Side-chain replacements in a nanobody designed against a RelE/ParE family toxin

The target was a type II toxin-antitoxin system RelE/ParE family toxin from Cytophagia, possibly a single domain of it: MNYKIELHPESVIDLEQAFEWYEFKKKGLGKALVLEFDKSLERIRLYPQHYQVIDFGLQAVLLKKFPYKVIFKLLDSKIVVLAIFHQKRNPKRLKRRL

The starting nanobody, numbered sequentially along its chain, was: QVQLVQSGGGLVQAGGSLRLSCAASVRGRVVLIMGWYRQAPGKQRELVADITGGGITNYADSGKGRFTISRDNAKNTVYLQMNRLKPEDTAVYYCHALVIGRGAGEAWGQGTQVTVSS

Predicted structure:
């Protein structure tokens, strides 16, 4: 597999915030979210062209079991994760991360 | 491979203090959450405290007010300051990390014995 995964610093903050929110709701849910996110990264790396194209030429995939999207940019040799957003959140705000 | 290397621990009298340290060896991966768990003989492993990269902490009731977790992001190192130790704190303490990137997942330290004598 050729693609390297990079996490935009703001996407790490997105994930930490989601982790905190779910741990507040119930101990262990934030951990489950993080582990599901990591599994999703491996699926993206294997078949990045399979995922829905959205605004600004970005791609998105909905996490299993959680209402969050992983939003990424596919480049020649790498995948840059730009955001982990709640599925209802407007991706237009990603322009500043491009 | 993510390695967590623990230091600290040992024998201390009740009322004393110990500081535990744990360093993560990672390359090209993000250590999202670091924390400490403990396991007393015959009991299940339980959370003691954890901390995000942004510094948000979560404490179990058993150590609240006596234990302080902190993290040095540049060194990928987490610390647990344990004050006013009680015999009930006697356990093996395990460092834990949630790590993302290329299937890293969870990592655990080797464990260190903390023994609090009366």
């Amino acid at each position: 597999m050729n693609y390297k995964i990079e996490l935009h610093p703001e996407s790490v903050i997105d994930l930490e915030q989601a982790f905190e929110w779910y741990e507040f709701k119930k101990k262990g849910l934030g951990k489950a979210l993080v582990l599901e996110f990591d599994k999703s990264l491996e699926r993206i790396r294997l078949y990045p062209q399979h995922y829905q194209v959205i605004d600004f030429g970005l791609q998105a995939v909905l996490l299993k079991k959680f209402p969050y999207k992983v939003i990424f940019k596919l480049l020649d040799s790498k995948i840059v994760v730009l955001a982990i957003f709640h599925q209802k959140r407007n991706p237009k705000r990603l322009k500043r991360r491009l | 491979q993510v390695q967590l290397v623990q230091s600290g621990g040992g024998l201390v009298q009740a009322g004393g203090s110990l500081r535990l340290s744990c360093a993560a060896s990672v390359r090209g991966r993000v250590v999202l959450i670091m924390g400490w768990y403990r396991q007393a003989p015959g009991k299940q492993r339980e959370l003691v405290a954890d901390i995000t990269g942004g510094g948000i902490t979560n404490y179990a009731d058993s150590g609240k007010g006596r234990f302080t977790i902190s993290r040095d992001n540049a060194k990928n190192t987490v610390y647990l300051q344990m004050n006013r130790l009680k015999p009930e704190d006697t356990a093996v303490y395990y460092c834990h990390a949630l790590v993302i990137g290329r299937g890293a997942g969870e990592a655990w330290g080797q464990g260190t014995q903390v023994t609090v004598s009366s």

All structures and binding effects described here were predicted, and none was measured.

We began with V30F/H96Y/L98Y/E106D. In the binder's CDR1, V30 rested against target L7 and V12. In CDR3, H96 grazed target K31, L98 lay against F19, K31 and V34, and E106 formed a salt bridge with K31. The variant scored far below its parent, the starting design, and could not be placed reliably on the target. Larger rings may have crowded the interface, but no single replacement could be blamed.

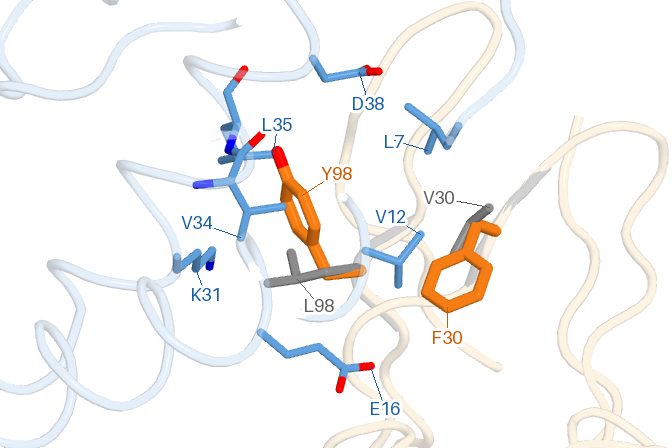
V30F and L98Y laid onto the parent's pose near target L7, V12, K31 and V34, with old side chains gray, new ones orange and target residues blue. Only one of the repeated predictions is pictured each time, with dashes for its possible hydrogen bonds; the text counts only contacts that most of the models share.

The second step was L32R/T52R/L98M/G103S. Binder L32, in CDR1, touched target L15, E16 and V34, while T52, in CDR2, touched E16 and E20. L98 sat against F19, and the backbone of G103 hydrogen-bonded to E42. The combination was computed to be very unfavorable. With no dependable pose, the cause stayed unclear.

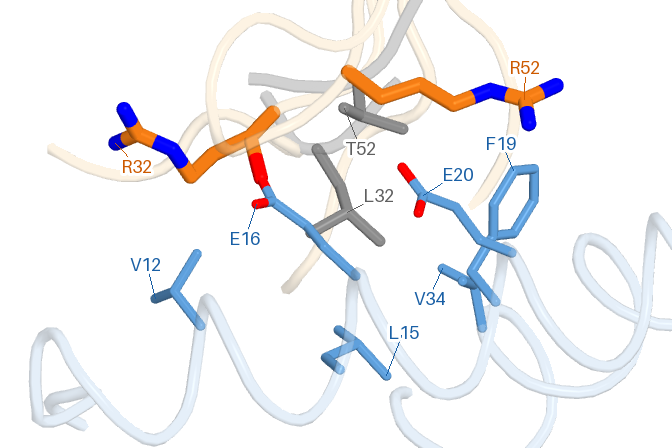
L32R and T52R with target L15, E16, E20 and V34.

Next came L32Y/V99E/I100M/E106Q. Besides L32 and the bridging E106, this involved V99, which brushed target D38, and I100, which nestled against target L7, L15 and F37. The modelled interface deteriorated sharply, leaving no trustworthy pose. Glutamine could not keep the salt bridge, and a new glutamate near D38 may have added repulsion.

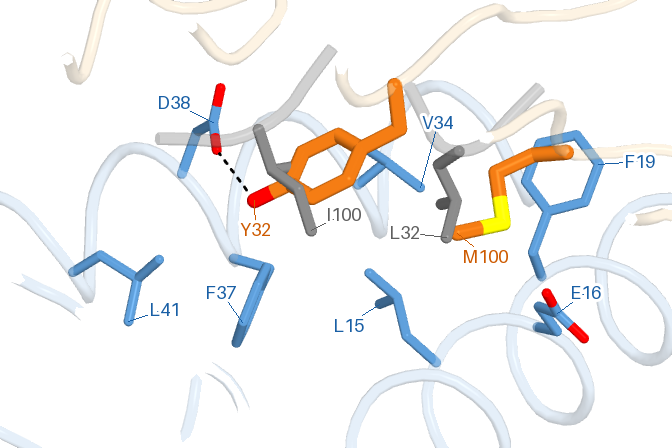
L32Y and I100M with target L15, E16, V34 and F37.

Step four was T52N alone, at the threonine lying against target E16 and E20. It scored above the parent and took its place. The asparagine still touched E16 and now hydrogen-bonded to E20, as did binder N58. An amide can donate hydrogen bonds to a carboxylate, which probably helped in this pose.

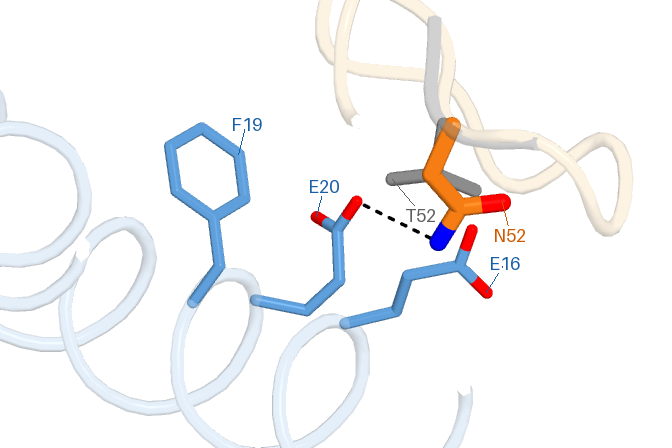
T52N with target E16, F19 and E20.

On that parent came I33S/D50Y/G53S/L98F. Binder I33 and L98 both touched target F19, D50 sat near the like-charged E20, and the G53 backbone hydrogen-bonded to E16. This set was far inferior by the score, and its placement was uncertain. Shrinking one neighbor of F19 while enlarging another may have spoiled the fit.

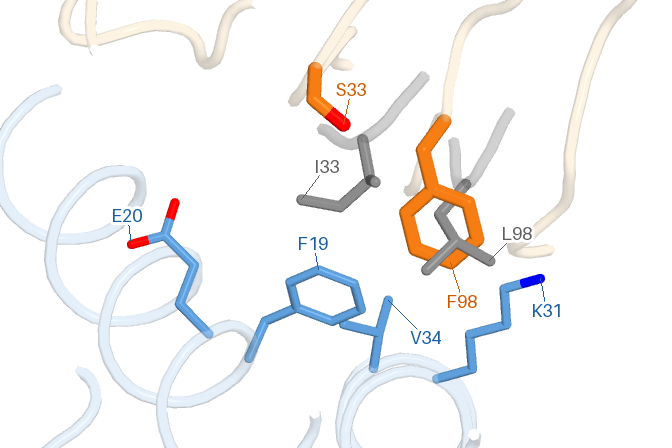
L98F and I33S with target F19, K31 and V34.

Step six, L32D, changed only the leucine touching target L15, E16 and V34. It was expected to hurt binding severely. No credible pose emerged, but the chemistry suggested why: a short, charged side chain would cover L15 and V34 poorly and could repel E16.

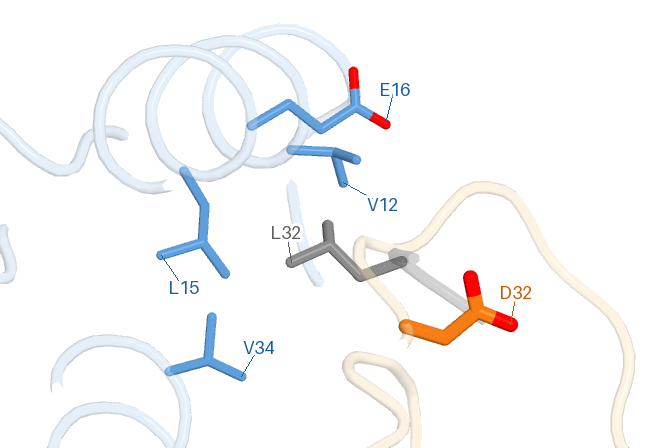
L32D with target L15, E16 and V34.

Then G53D added a side chain where the binder's backbone had hydrogen-bonded to target E16. The result fell far below the parent in score. The binder shifted, D53 ended up near target D38, another negative charge, and L32 lost touch with V34. This acidic surface probably repelled the added carboxylate.

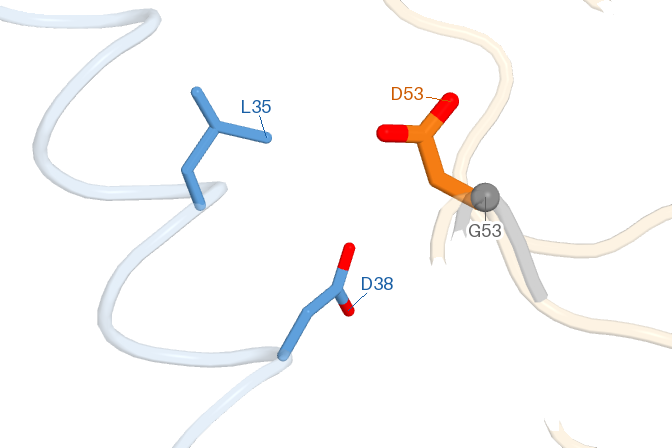
G53D with target L35 and D38, the old binder laid onto the new pose.

Step eight, L32F, returned to the leucine against target L15, E16 and V34. The replacement was computed to be unfavorable. The ring kept those neighbors and reached F19 too, but binder V30 left V12 and N58 lost its hydrogen bond to E20. The extra bulk seemed to gain contact locally at a cost elsewhere.

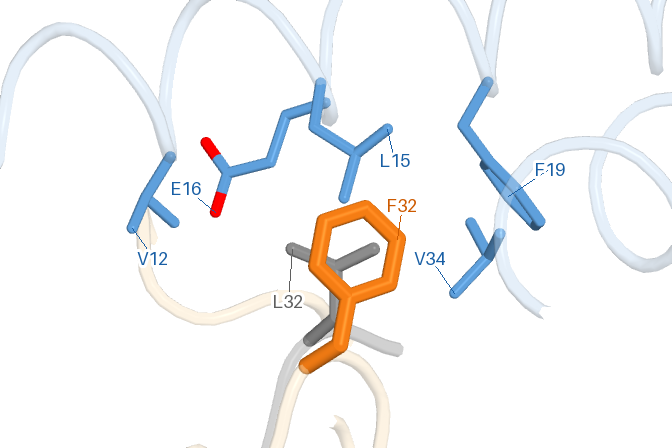
L32F with target V12, L15, E16, F19 and V34.

In D50I/R102Q/A104R/E106D, binder D50 had been near target E20, R102 had skimmed D38, E42 and R45, A104 had skimmed D38, and E106 had paired with K31. The modelled interface deteriorated badly, and the binder found no settled position. A shorter acid at 106 might have struggled to reach K31, though that was not tested alone.

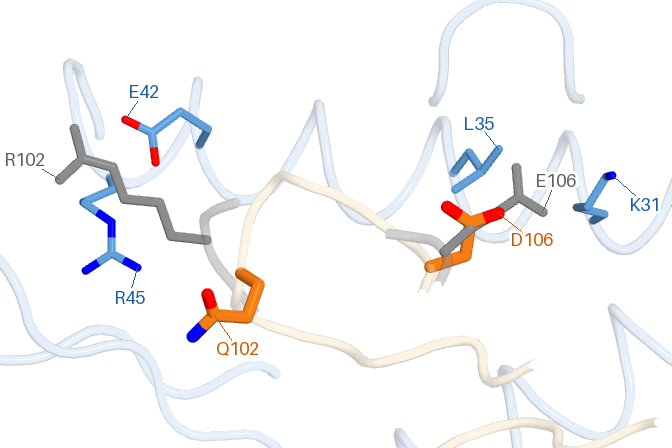
R102Q and E106D laid onto the parent's pose near target K31, E42 and R45.

The tenth step was L32N/I56M/G101E/E106T. Along with L32 and E106, it replaced I56, which leaned on target E20, and G101, whose backbone hydrogen-bonded to D38. It scored far below the parent and gave no reliable pose. A polar residue at 32, an acid beside D38 and the loss of the K31 pairing were all plausible causes.

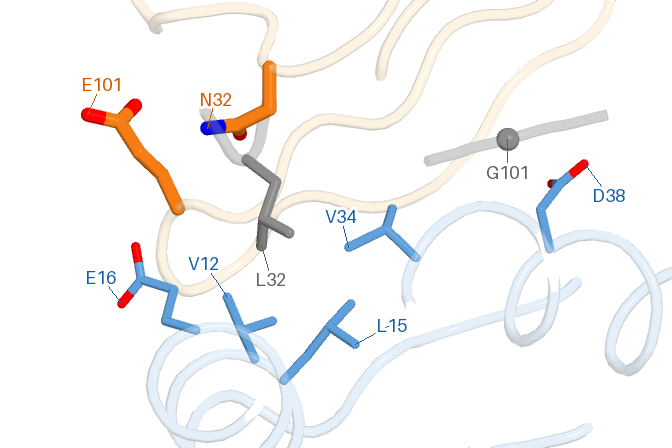
L32N and G101E with target L15, E16, V34 and D38.

H96Y/L98I/V99K/A104R concentrated on CDR3. L98 lay against target F19, K31 and V34, while H96 only brushed K31, and V99 and A104 only brushed D38. The set was expected to hurt greatly. No convincing pose remained to explain it, but adding positive charges near D38 had not been enough to offset whatever was lost.

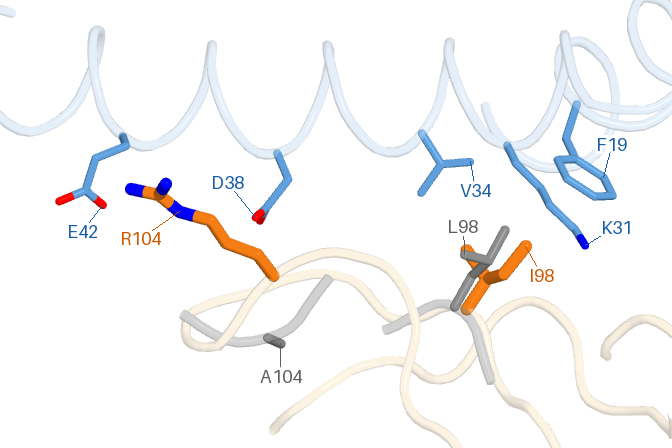
L98I and A104R with target F19, K31, V34 and D38.

Step twelve was R29S/I33M/N52T/G53R. Binder R29 had no lasting target contact, I33 touched F19, N52 hydrogen-bonded to E20, and the G53 backbone bonded to E16. The modelled interface improved, and this became the parent. In a shifted pose, R53 formed a salt bridge with E16, M33 stayed on F19, and T52 touched F19 and E23 while hydrogen-bonding to E20. Binder D50 traded its closeness to E20 for a salt bridge with K27, and L32 exchanged L15 for F19. Better charge pairing was a likely reason, although the credit belonged to the group.

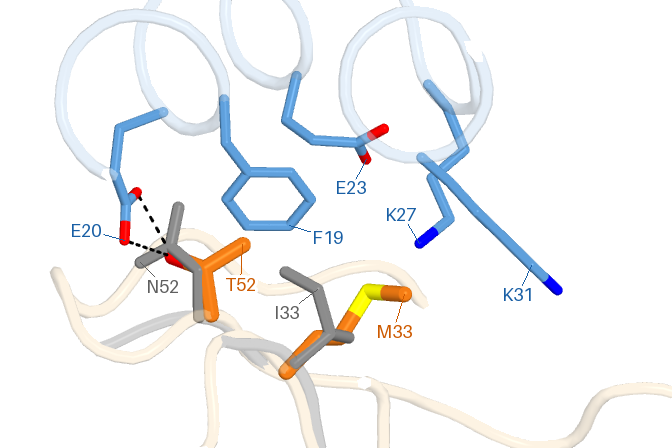
N52T and I33M with target F19, E20, E23 and K27, the old binder laid onto the new pose.

From there we had L32I/T52K/L98F/R102N. Binder L32, T52 and L98 all touched target F19, T52 also bonded to E20, and R102 now grazed I5 and L41. By the score, this variant was far inferior. It could not be positioned with confidence, perhaps because so much around F19 had been reshaped at once.

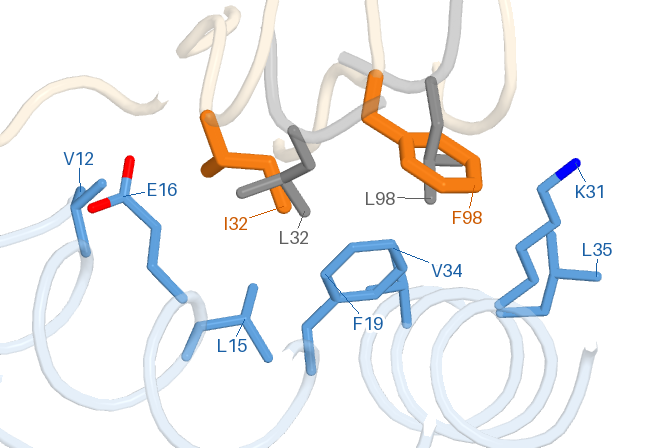
L98F and L32I with target E16, F19, K31 and V34.

M33V, on its own, shortened the methionine resting on target F19. It scored below the parent. Valine still touched F19, but the binder moved, losing the D50 salt bridge with K27 and the T52 hydrogen bond to E20. Methionine's longer reach may have supported the pose that allowed both.

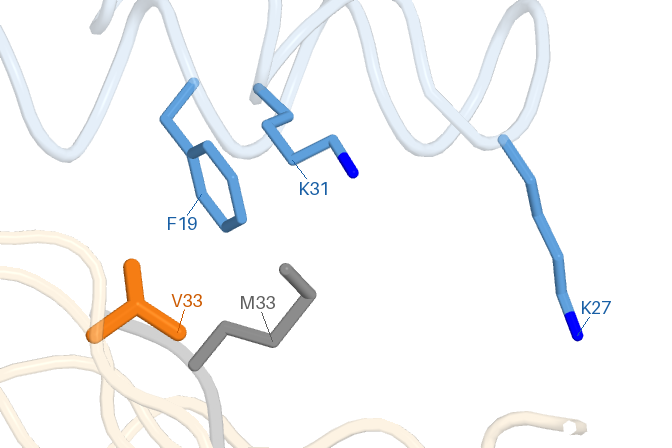
M33V with target F19, K27 and K31.

Step fifteen combined V30L/L32F/M33Q/D50N. Binder V30 had touched target V12, L32 had touched E16, F19 and V34, M33 had touched F19, and D50 had paired with K27. The outcome was computed to be unfavorable. L30 kept V12 and F32 added L15, but Q33 hardly reached F19, N50 had no stable partner, and R53 lost its salt bridge with E16 as the pose shifted. The lost charge pairs probably outweighed the added nonpolar contact.

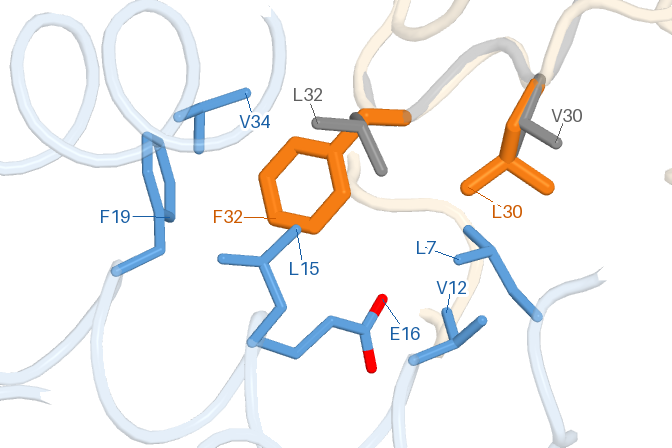
L32F and V30L with target V12, L15, E16, F19 and V34, the old binder laid onto the new pose.

Then came D50E/I100G/G101L/R102L. Binder D50 was paired with target K27, I100 rested on L15, and G101 and R102 made only glancing contacts, with L7 and with I5 and L41 respectively. The modelled interface deteriorated greatly. L101 reached L7, V12, L15 and F37, and L102 reached I5, but G100 gave up L15, and binder L98 and A104 left V34. E50 kept the salt bridge while nearing the like-charged E23. Moving the bulk along the loop may have unseated it from V34.

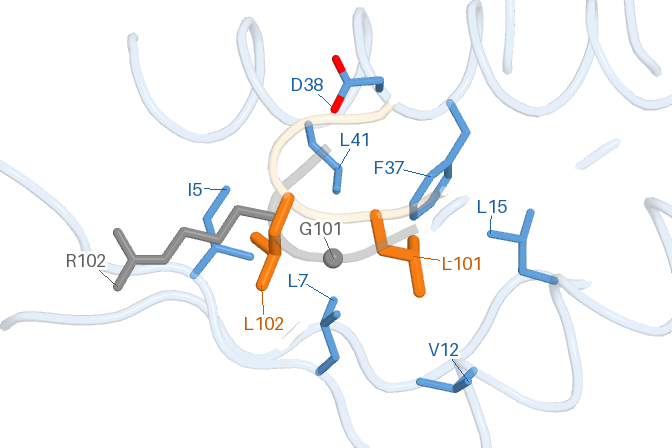
G101L and R102L with target I5, L7, V12, L15 and F37, the old binder laid onto the new pose.

G103V replaced a CDR3 glycine that lightly touched target D38 and L41. This single replacement was expected to hurt a great deal. Valine made no lasting contact, and binder A104 came away from V34. Those small changes hardly explained the drop; the loop may have needed a backbone shape that glycine adopts easily.

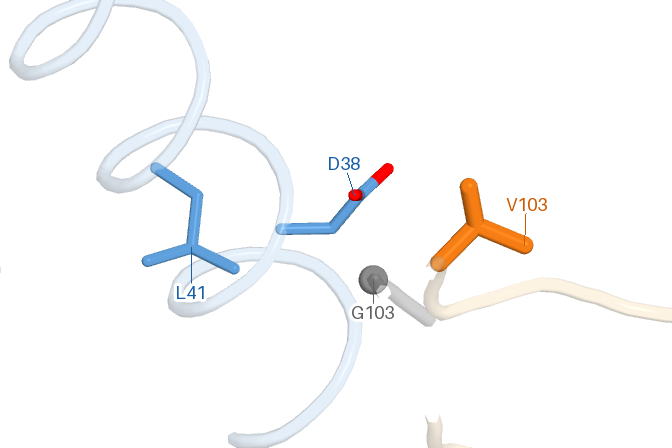
G103V with target D38 and L41.

Step eighteen was L32R alone, at the leucine against target E16, F19 and V34. It scored far below the parent. Arginine formed salt bridges with E16 and E20 but left V34, and in the shifted pose binder V30 lost V12 and D50 lost its pairing with K27. The new bridges apparently could not make up for displacing a well-fitted nonpolar residue.

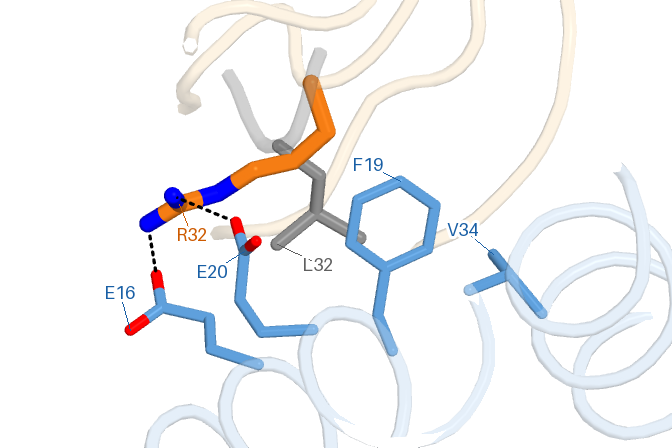
L32R with target E16, F19, E20 and V34.

Step nineteen was M34F/T52N/G101S/R102E. Binder M34 had no regular target contact, T52 touched F19, E20 and E23, G101 grazed L7, and R102 grazed I5 and L41. The variant was superior by the score and was kept. N52 held the hydrogen bond to E20, and E106 gained contact with L35, while the backbone bonds from R53 and G54 to E20 disappeared. F34 made no steady contact either, and S101 and E102 stayed peripheral, so the contacts did not clearly account for the gain.

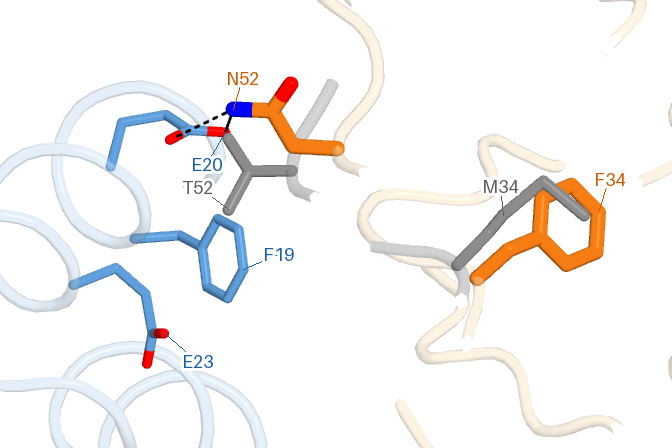
T52N and M34F with target F19, E20 and E23.

That design, carrying R29S/I33M/M34F/T52N/G53R/G101S/R102E relative to the start, was the best overall. It scored far above the starting nanobody, with a confidently predicted interface.

Its sequence was: QVQLVQSGGGLVQAGGSLRLSCAASVRGSVVLMFGWYRQAPGKQRELVADINRGGITNYADSGKGRFTISRDNAKNTVYLQMNRLKPEDTAVYYCHALVISEGAGEAWGQGTQVTVSS

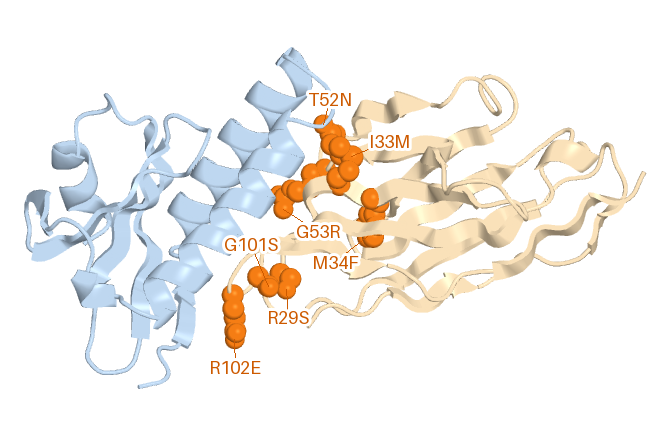
The whole final complex, with the target pale blue, the binder pale orange and the side chains that differ from the start as orange spheres.

For this target, the predictions favored nonpolar side chains on a largely helical patch, with matched polar partners around it. Binder V30, L32, M33, L98 and I100 covered target V12, L15, F19 and V34, while A104 touched F37 and hydrogen-bonded to D38 through its backbone. Leucine at 32 beat aspartate, phenylalanine and arginine in single replacements, and methionine at 33 beat valine. Around them, the best model placed an acid at 50 for target K27, an amide at 52 for E20, an arginine at 53 for E16 and a glutamate at 106 for K31, although only the amide's benefit was isolated, and in an earlier pose.

The predictions argued against charge or extra bulk at binder position 32, an acid at 53, a shorter side chain at 33 and valine in place of G103. Every variant that altered L98, I100 or E106 also scored far lower, though always alongside other replacements. New contacts were a poor bargain in these models when they cost the existing fit.